Substitutions in a minibinder against a Pseudonocardiaceae antibiotic biosynthesis monooxygenase

Target sequence: MAVRMTLTMQVGTTDADEFITRCRPAADYAATVEGCLGQAITARDLADGVTEFVITSDWTDRESFHRFETSEEQDRVTAPLAALRRSARMELAEIGAQQ

Starting binder, the first template: MRFLIIIQFKVNEPVSEELIEKLRRIAEEAEEKYPDLVKIKVIPIYENGSYSVKVIIEGEGALSEEVVADLEEVAKEMYKLVLDEVLS

Backbone model:
């Protein structure tokens, strides 16, 4: 069963350009991983100097996502994001539900 | 303020010309609906022996919540079309 990861992060707006730059190596890595079907990165400014980033990626199954999420390379390419983000929330859902 | 959506799929084969045409029609309709407020690029890419397709939706200036919601629905439609072809 294919799965969708949704990662929602908040970053200070003054850091947003640098944050998207730091996202590129992580996005590049995810694209190389067996089982990654596609990904989307959304950025939009909110109130109070906050920019919301939402990363969505789709995977052929939960096992392929789990191998990706726990890989050393994922840890390494995402570490620079932690220095800028103020919050992060991840959700995982099966895709194929129509409701 | 900033509004940006980047959609990217890596594919084993070039996506069909029919899909690319359909994505570009959707992009043109959205740009016509919101002239000077949004720019959408549909970019088929061949690099290092790999194929991918990228869609970039970028807002020009301050967008209302209504416009942003509509563009998010446009992005979902485009993402689903590519995903369906990849899964087929």
């Amino acid at each position: 069963m294919a799965v969708r990861m949704t990662l929602t992060m908040q970053v200070g707006t003054t850091d947003a350009d640098e944050f998207i730059t730091r996202c590129r190596p992580a996005a590049d890595y995810a694209a190389t991983v067996e089982g990654c079907l596609g990904q989307a990165i959304t950025a939009r400014d909110l109130a109070d100097g906050v920019t919301e980033f939402v990363i969505t990626s789709d995977w052929t199954d939960r096992e392929s996502f789990h191998r990706f999420e726990t890989s050393e390379e994922q840890d390494r390419v995402t570490a620079p994001l932690a220095a800028l983000r103020r919050s992060a929330r991840m959700e995982l859902a099966e895709i194929g539900a129509q409701q | 303020m900033r509004f940006l959506i980047i959609i990217q799929f890596k594919v084993n084969e070039p996506v069909s010309e029919e899909l690319i045409e359909k994505l570009r029609r959707i992009a043109e309709e959205a740009e016509e609906k919101y002239p000077d407020l949004v720019k959408i690029k549909v970019i088929p890419i061949y690099e290092n022996g790999s194929y991918s397709v990228k869609v970039i939706i970028e807002g020009e200036g301050a967008l209302s919540e209504e416009v942003v919601a509509d563009l998010e629905e446009v992005a979902k439609e485009m993402y689903k079309l590519v995903l369906d072809e990849v899964l087929s």

All structures and binding changes here are a computer model's assessment of predicted interfaces, not measurements.

Mutant 1. Leucine 87 to tyrosine, near the end of the binder's second helix, reduces predicted binding. Leu87 rests against the target's Leu37, whereas the tyrosine mutant cannot be placed on the target with confidence. A larger, more polar ring may be a poor fit for this leucine-to-leucine contact.

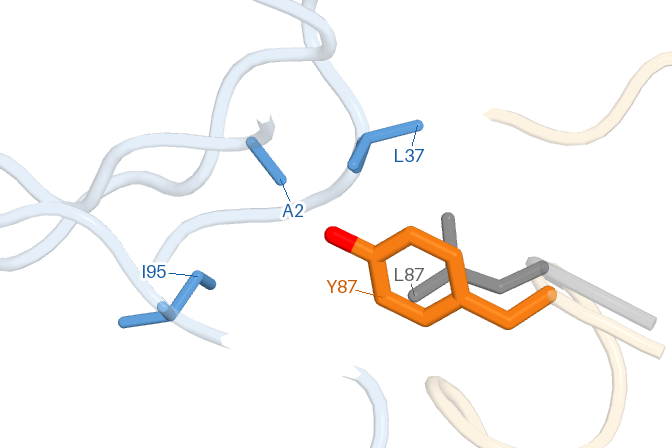
Leucine 87 to tyrosine near target Ala2, Leu37 and Ile95, with the old side chain gray, the new one orange and target residues blue. Dashes in these pictures mark polar contacts in a single prediction; some don't hold up in repeat predictions, and the text doesn't count them.

Mutant 2. Changing leucine 83 to serine, one helical turn earlier, is expected to hurt. Leu83 also leans on target Leu37, and with serine the model finds no reliable binding arrangement. A small hydroxyl side chain probably leaves that hydrophobic surface poorly covered.

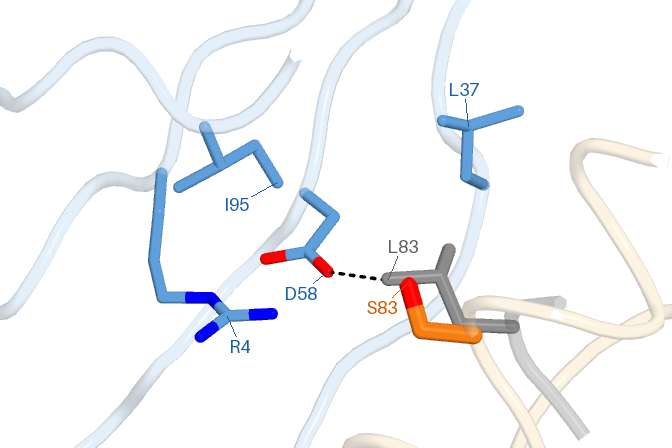
Leucine 83 to serine, with target Arg4, Leu37, Asp58 and Ile95.

Mutant 3. With lysine 10 to proline, in the binder's first strand, predicted binding is essentially unchanged. The lysine only grazes target Ala31, Thr32 and Leu37, while proline settles against Ala31 and Cys36. However, binder Phe9 loses its packing on Leu37, and binder Tyr79 its packing on Ala40. The gains and losses may cancel, and Lys10 stays.

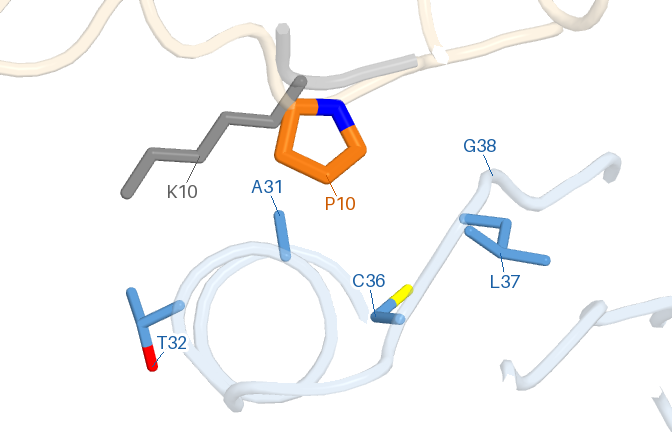
Lysine 10 to proline, with target Ala31, Thr32, Cys36, Leu37 and Gly38.

Mutant 4. Isoleucine 7 to methionine, in the same strand, makes no real difference to predicted binding. Isoleucine brushes target Gln39 and Ala40. The longer, flexible methionine makes fuller contact with Ala40, but binder Phe9 comes away from target Leu37. This looks like another even trade, and it is not carried forward.

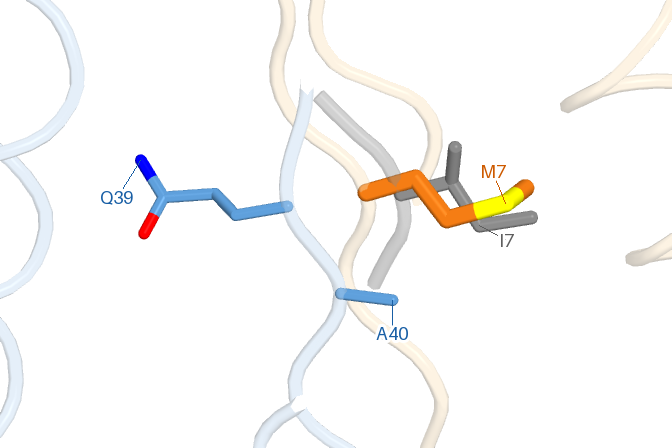
Isoleucine 7 to methionine, with target Gln39 and Ala40.

Mutant 5. Glutamine 8 to arginine leaves predicted binding about where it was. Both residues in this strand position hydrogen-bond to target Gln39 backbone to backbone, and arginine adds a salt bridge to target Asp28. If that pair is exposed to water, it may gain little over keeping both charges solvated. The template keeps Gln8.

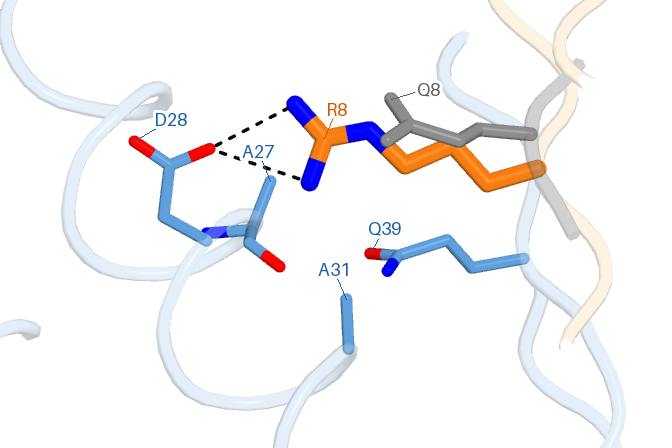
Glutamine 8 to arginine, with target Ala27, Asp28, Ala31 and Gln39.

Mutant 6. The leucine 83 to glutamate mutant is predicted to bind worse. As with serine, a template that packs this helix position against target Leu37 gives way to an uncertain complex. Glutamate has the length that serine lacks, so the likelier shared problem is the loss of a hydrophobic side chain.

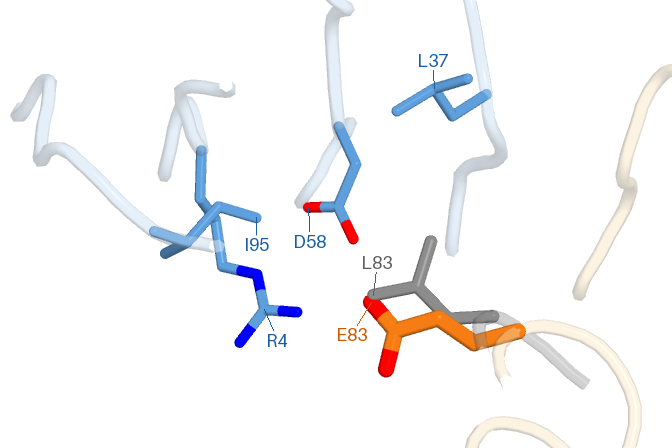
Leucine 83 to glutamate, with target Arg4, Leu37, Asp58 and Ile95.

Mutant 7. For isoleucine 7 to phenylalanine, predicted binding holds roughly steady. The ring lies against target Ala40, which isoleucine only skims, and no contacts are lost elsewhere. As with methionine, more contact with this alanine brings no evident benefit, so Ile7 remains.

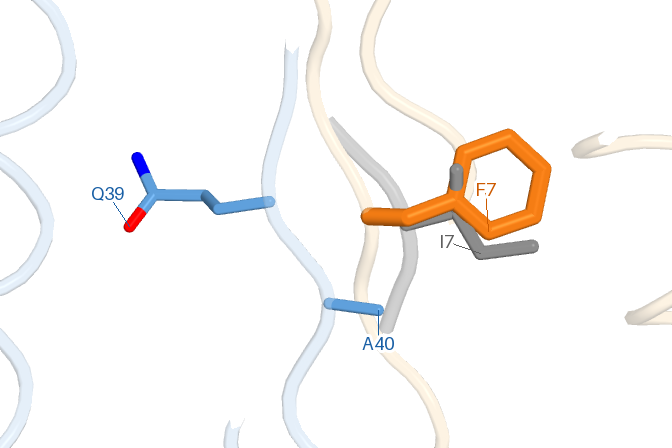
Isoleucine 7 to phenylalanine, with target Gln39 and Ala40.

Mutant 8. Lysine 10 to arginine improves predicted binding. Locally there is little to explain it: arginine keeps the positive charge and the glancing contact with target Ala31 and Thr32, and no longer reaches Leu37. At the other end of the strand, binder Arg2 gains a salt bridge to target Asp45, so the benefit may come from a small shift in how the strand sits. This mutant becomes the template.

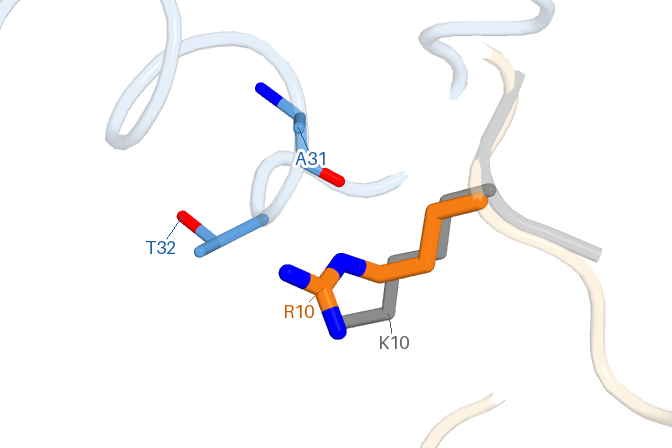
Lysine 10 to arginine, with target Ala31 and Thr32.

Mutant 9. Predicted binding is reduced by isoleucine 5 to leucine, in the middle of the first strand. Isoleucine packs against target Thr42, while leucine makes only faint contact with Ala40, Ile41 and Thr42. The backbone-to-backbone hydrogen bond between binder Arg2 and target Asp45 also goes. Side chains branched at the beta carbon favor strands, so isoleucine may both fit Thr42 better and steady the pairing.

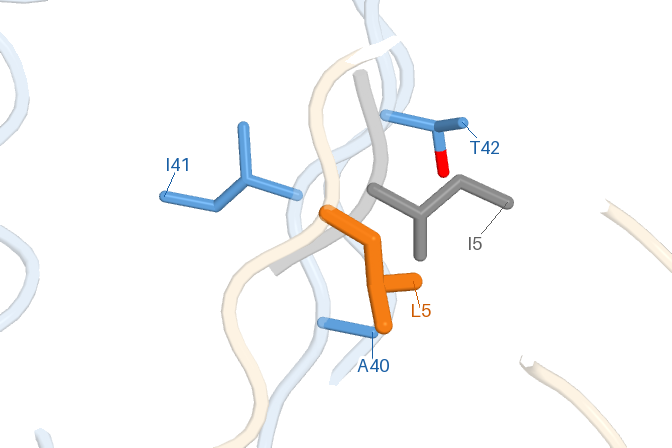
Isoleucine 5 to leucine, with target Ala40, Ile41 and Thr42.

Mutant 10. Isoleucine 7 to phenylalanine, now on the template carrying Arg10, is predicted to bind much worse. Isoleucine's light contact with target Gln39 and Ala40 is replaced by a complex the model cannot settle on. The same substitution is neutral alongside Lys10, so bulk alone is not the explanation. The Arg10 template may sit in a way that leaves less room for a ring, though the contacts do not show this.

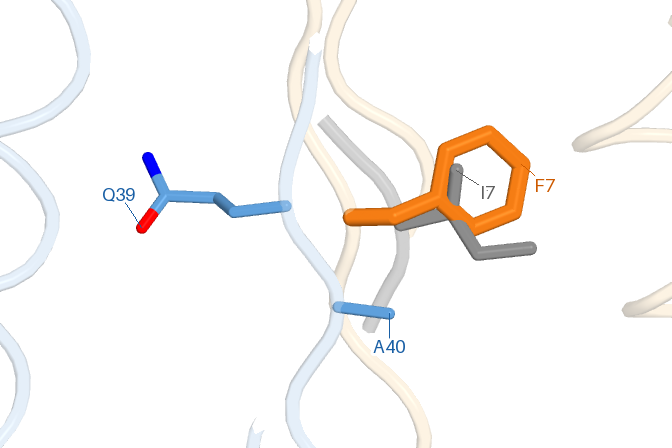
Isoleucine 7 to phenylalanine on the Arg10 template, with target Gln39 and Ala40.

Mutant 11. Isoleucine 7 to tyrosine is expected to hurt a great deal. Again, the modest contact with target Gln39 and Ala40 gives way to no dependable placement. Since phenylalanine fares similarly on this template, the ring is a more likely cause than the hydroxyl.

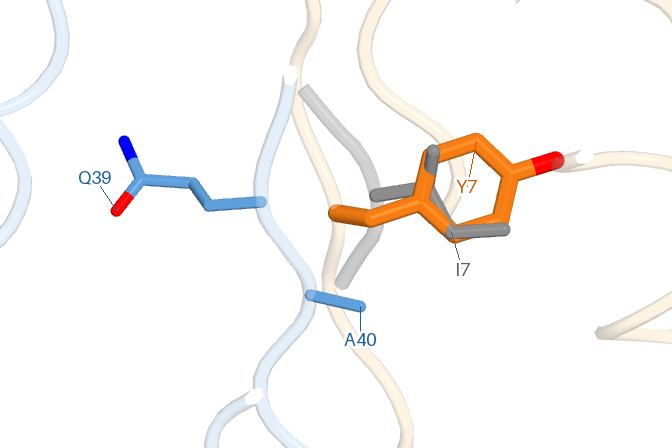
Isoleucine 7 to tyrosine, with target Gln39 and Ala40.

Mutant 12. With methionine 1 to proline, in the loop at the binder's N-terminus, predicted binding is greatly improved. Methionine lies against target Asp45 and proline hardly reaches it, so added contact at this position cannot account for the gain. Perhaps a compact, rigid residue orders the start of the strand, where binder Arg2 engages Asp45. Pro1 joins Arg10 in the template.

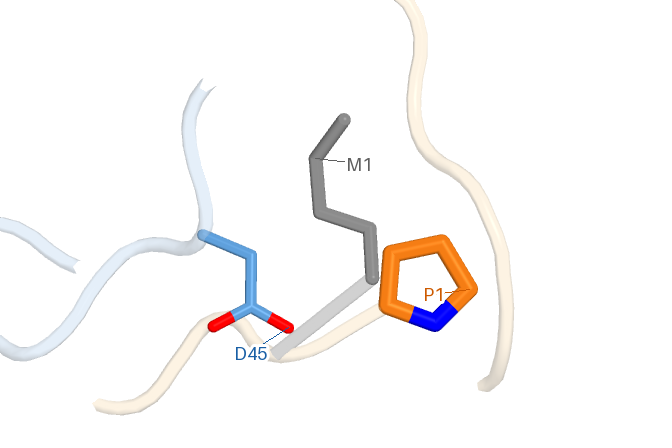
Methionine 1 to proline, with target Asp45.

Mutant 13. Lysine 80 to glutamate, in the second helix, lowers predicted binding. Neither residue makes a lasting contact with the target, so direct interactions do not explain it. Reversing the charge could disturb the helix or bring unfavorable electrostatics near target Asp58, which the neighboring binder Tyr79 engages.

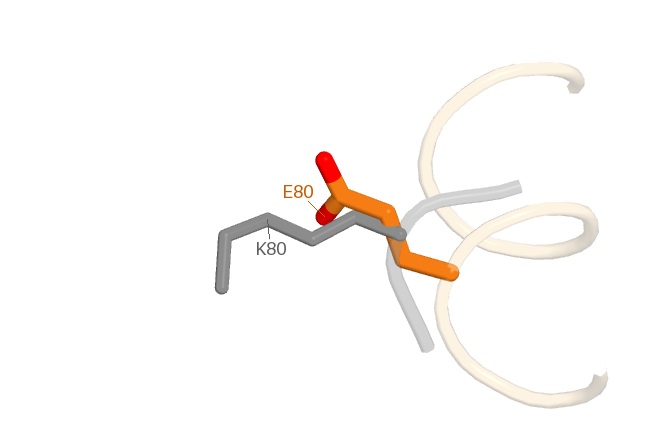
Lysine 80 to glutamate, with no target residue close enough to be drawn.

Mutant 14. Changing alanine 69 to aspartate, earlier in that helix, is expected to hurt. Alanine has no consistent target contact, while aspartate forms a salt bridge with target Arg44. That arginine already pairs with binder Glu65 in the template, so another acid may add little. Aspartate also suits a helix less well than alanine does, which could outweigh the new bridge.

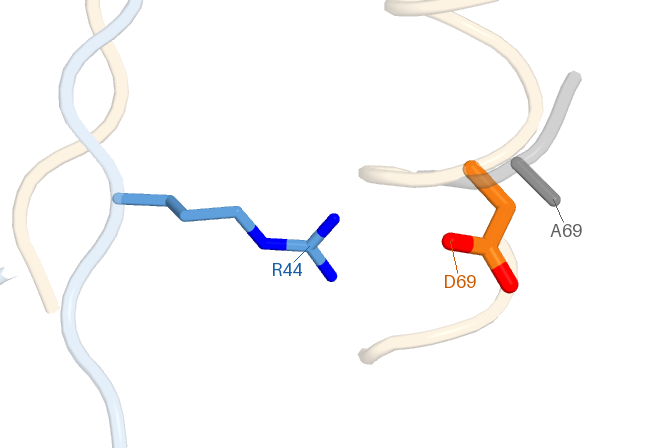
Alanine 69 to aspartate, with target Arg44.

Mutant 15. The phenylalanine 3 to tyrosine mutant, altered early in the first strand, is predicted to bind far worse. Both rings lie against target Arg44, and binder Arg10 even gains packing on target Thr32, so the contacts leave the drop unexplained. One possibility is that the added hydroxyl is crowded or lacks a hydrogen-bonding partner.

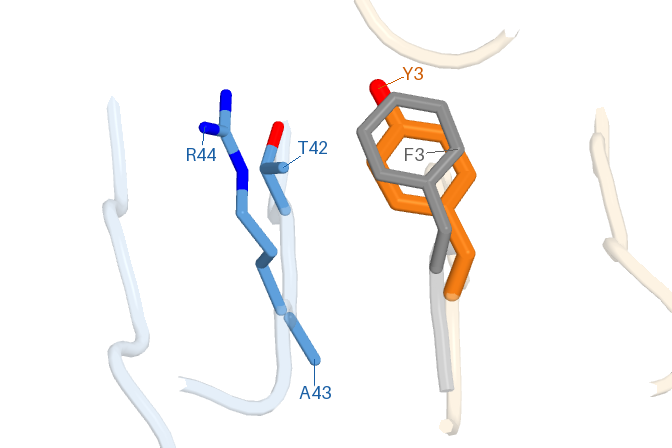
Phenylalanine 3 to tyrosine, with target Thr42, Ala43 and Arg44.

Mutant 16. Leucine 4 to methionine leaves predicted binding effectively the same. The strand's backbone hydrogen bonding to target Ala43 persists, and methionine additionally reaches target Ile20. This position seems to contribute mainly through its backbone, with either hydrophobic side chain acceptable. Leu4 stays in the template.

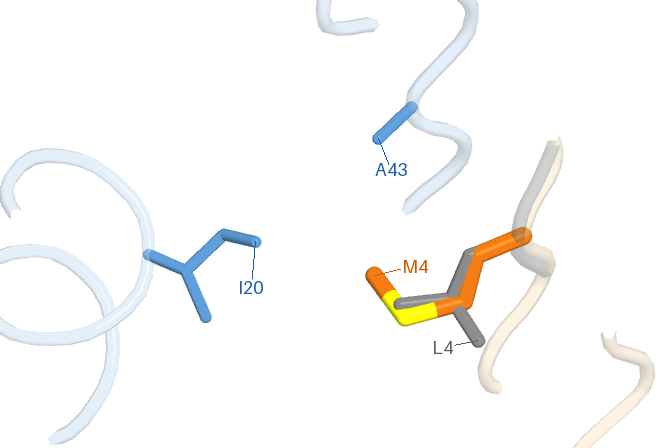
Leucine 4 to methionine, with target Ile20 and Ala43.

Mutant 17. Tyrosine 79 to threonine, in the second helix, sharply reduces predicted binding. Tyrosine covers target Gly38, Gln39, Ala40 and Asp58, and hydrogen-bonds to Asp58 and the Gly38 backbone. Threonine manages only a slight touch on target Arg4, and binder Leu83 loses its hold on target Leu37. A new backbone hydrogen bond from binder Arg10 to Leu37 does not compensate. Threonine has a hydroxyl but apparently lacks the reach and flat surface needed over the small glycine and alanine.

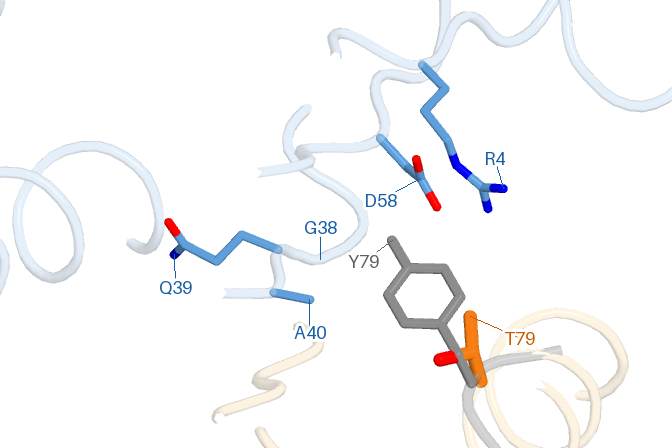
Tyrosine 79 to threonine, with target Arg4, Gly38, Gln39, Ala40 and Asp58.

The best design overall is mutant 12, which combines methionine 1 to proline with lysine 10 to arginine. It has a confidently modelled interface and is predicted to bind far better than the starting binder.

Final sequence: PRFLIIIQFRVNEPVSEELIEKLRRIAEEAEEKYPDLVKIKVIPIYENGSYSVKVIIEGEGALSEEVVADLEEVAKEMYKLVLDEVLS

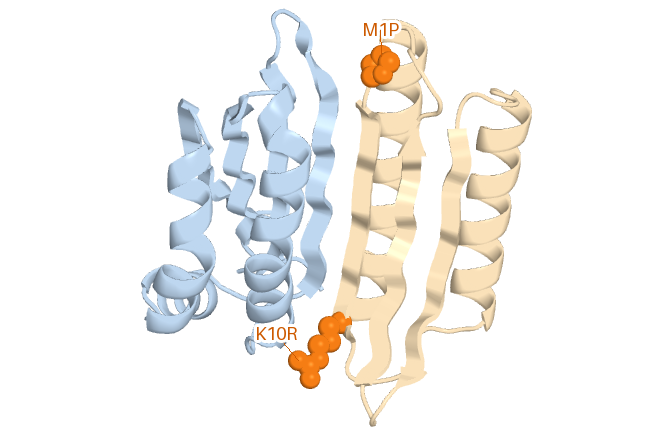
The final complex, with the target pale blue, the binder pale orange and the side chains that differ from the start as orange spheres.

The predictions favor a binder that lays a strand alongside the target's own, with binder Arg2, Leu4, Ile6 and Gln8 pairing through their backbones with target Asp45, Ala43, Ile41 and Gln39. Along that strand, they favor a positive charge at position 2 for target Asp17 and Asp45, phenylalanine at 3 against Arg44, and beta-branched isoleucine at 5 against Thr42. Proline at 1 and arginine at 10 are preferred at its ends, probably for indirect reasons.

From the helix, the modelled interface calls for tyrosine at 79, with its ring over target Gly38 to Ala40 and its hydroxyl available for hydrogen bonding. Leucines at 83 and 87 join binder Phe9 in a hydrophobic cluster around target Leu37, while binder Glu65 and Val68 meet target Arg44.

The predictions argue against polar residues at 83, tyrosine at 3 or 87, leucine at 5, shortening 79 to threonine, new acids at 69 or 80, and aromatic rings at 7 once Arg10 is present. An extra salt bridge or hydrophobic contact is not enough by itself to improve predicted binding, and a substitution tolerated on one template needs checking again on the next.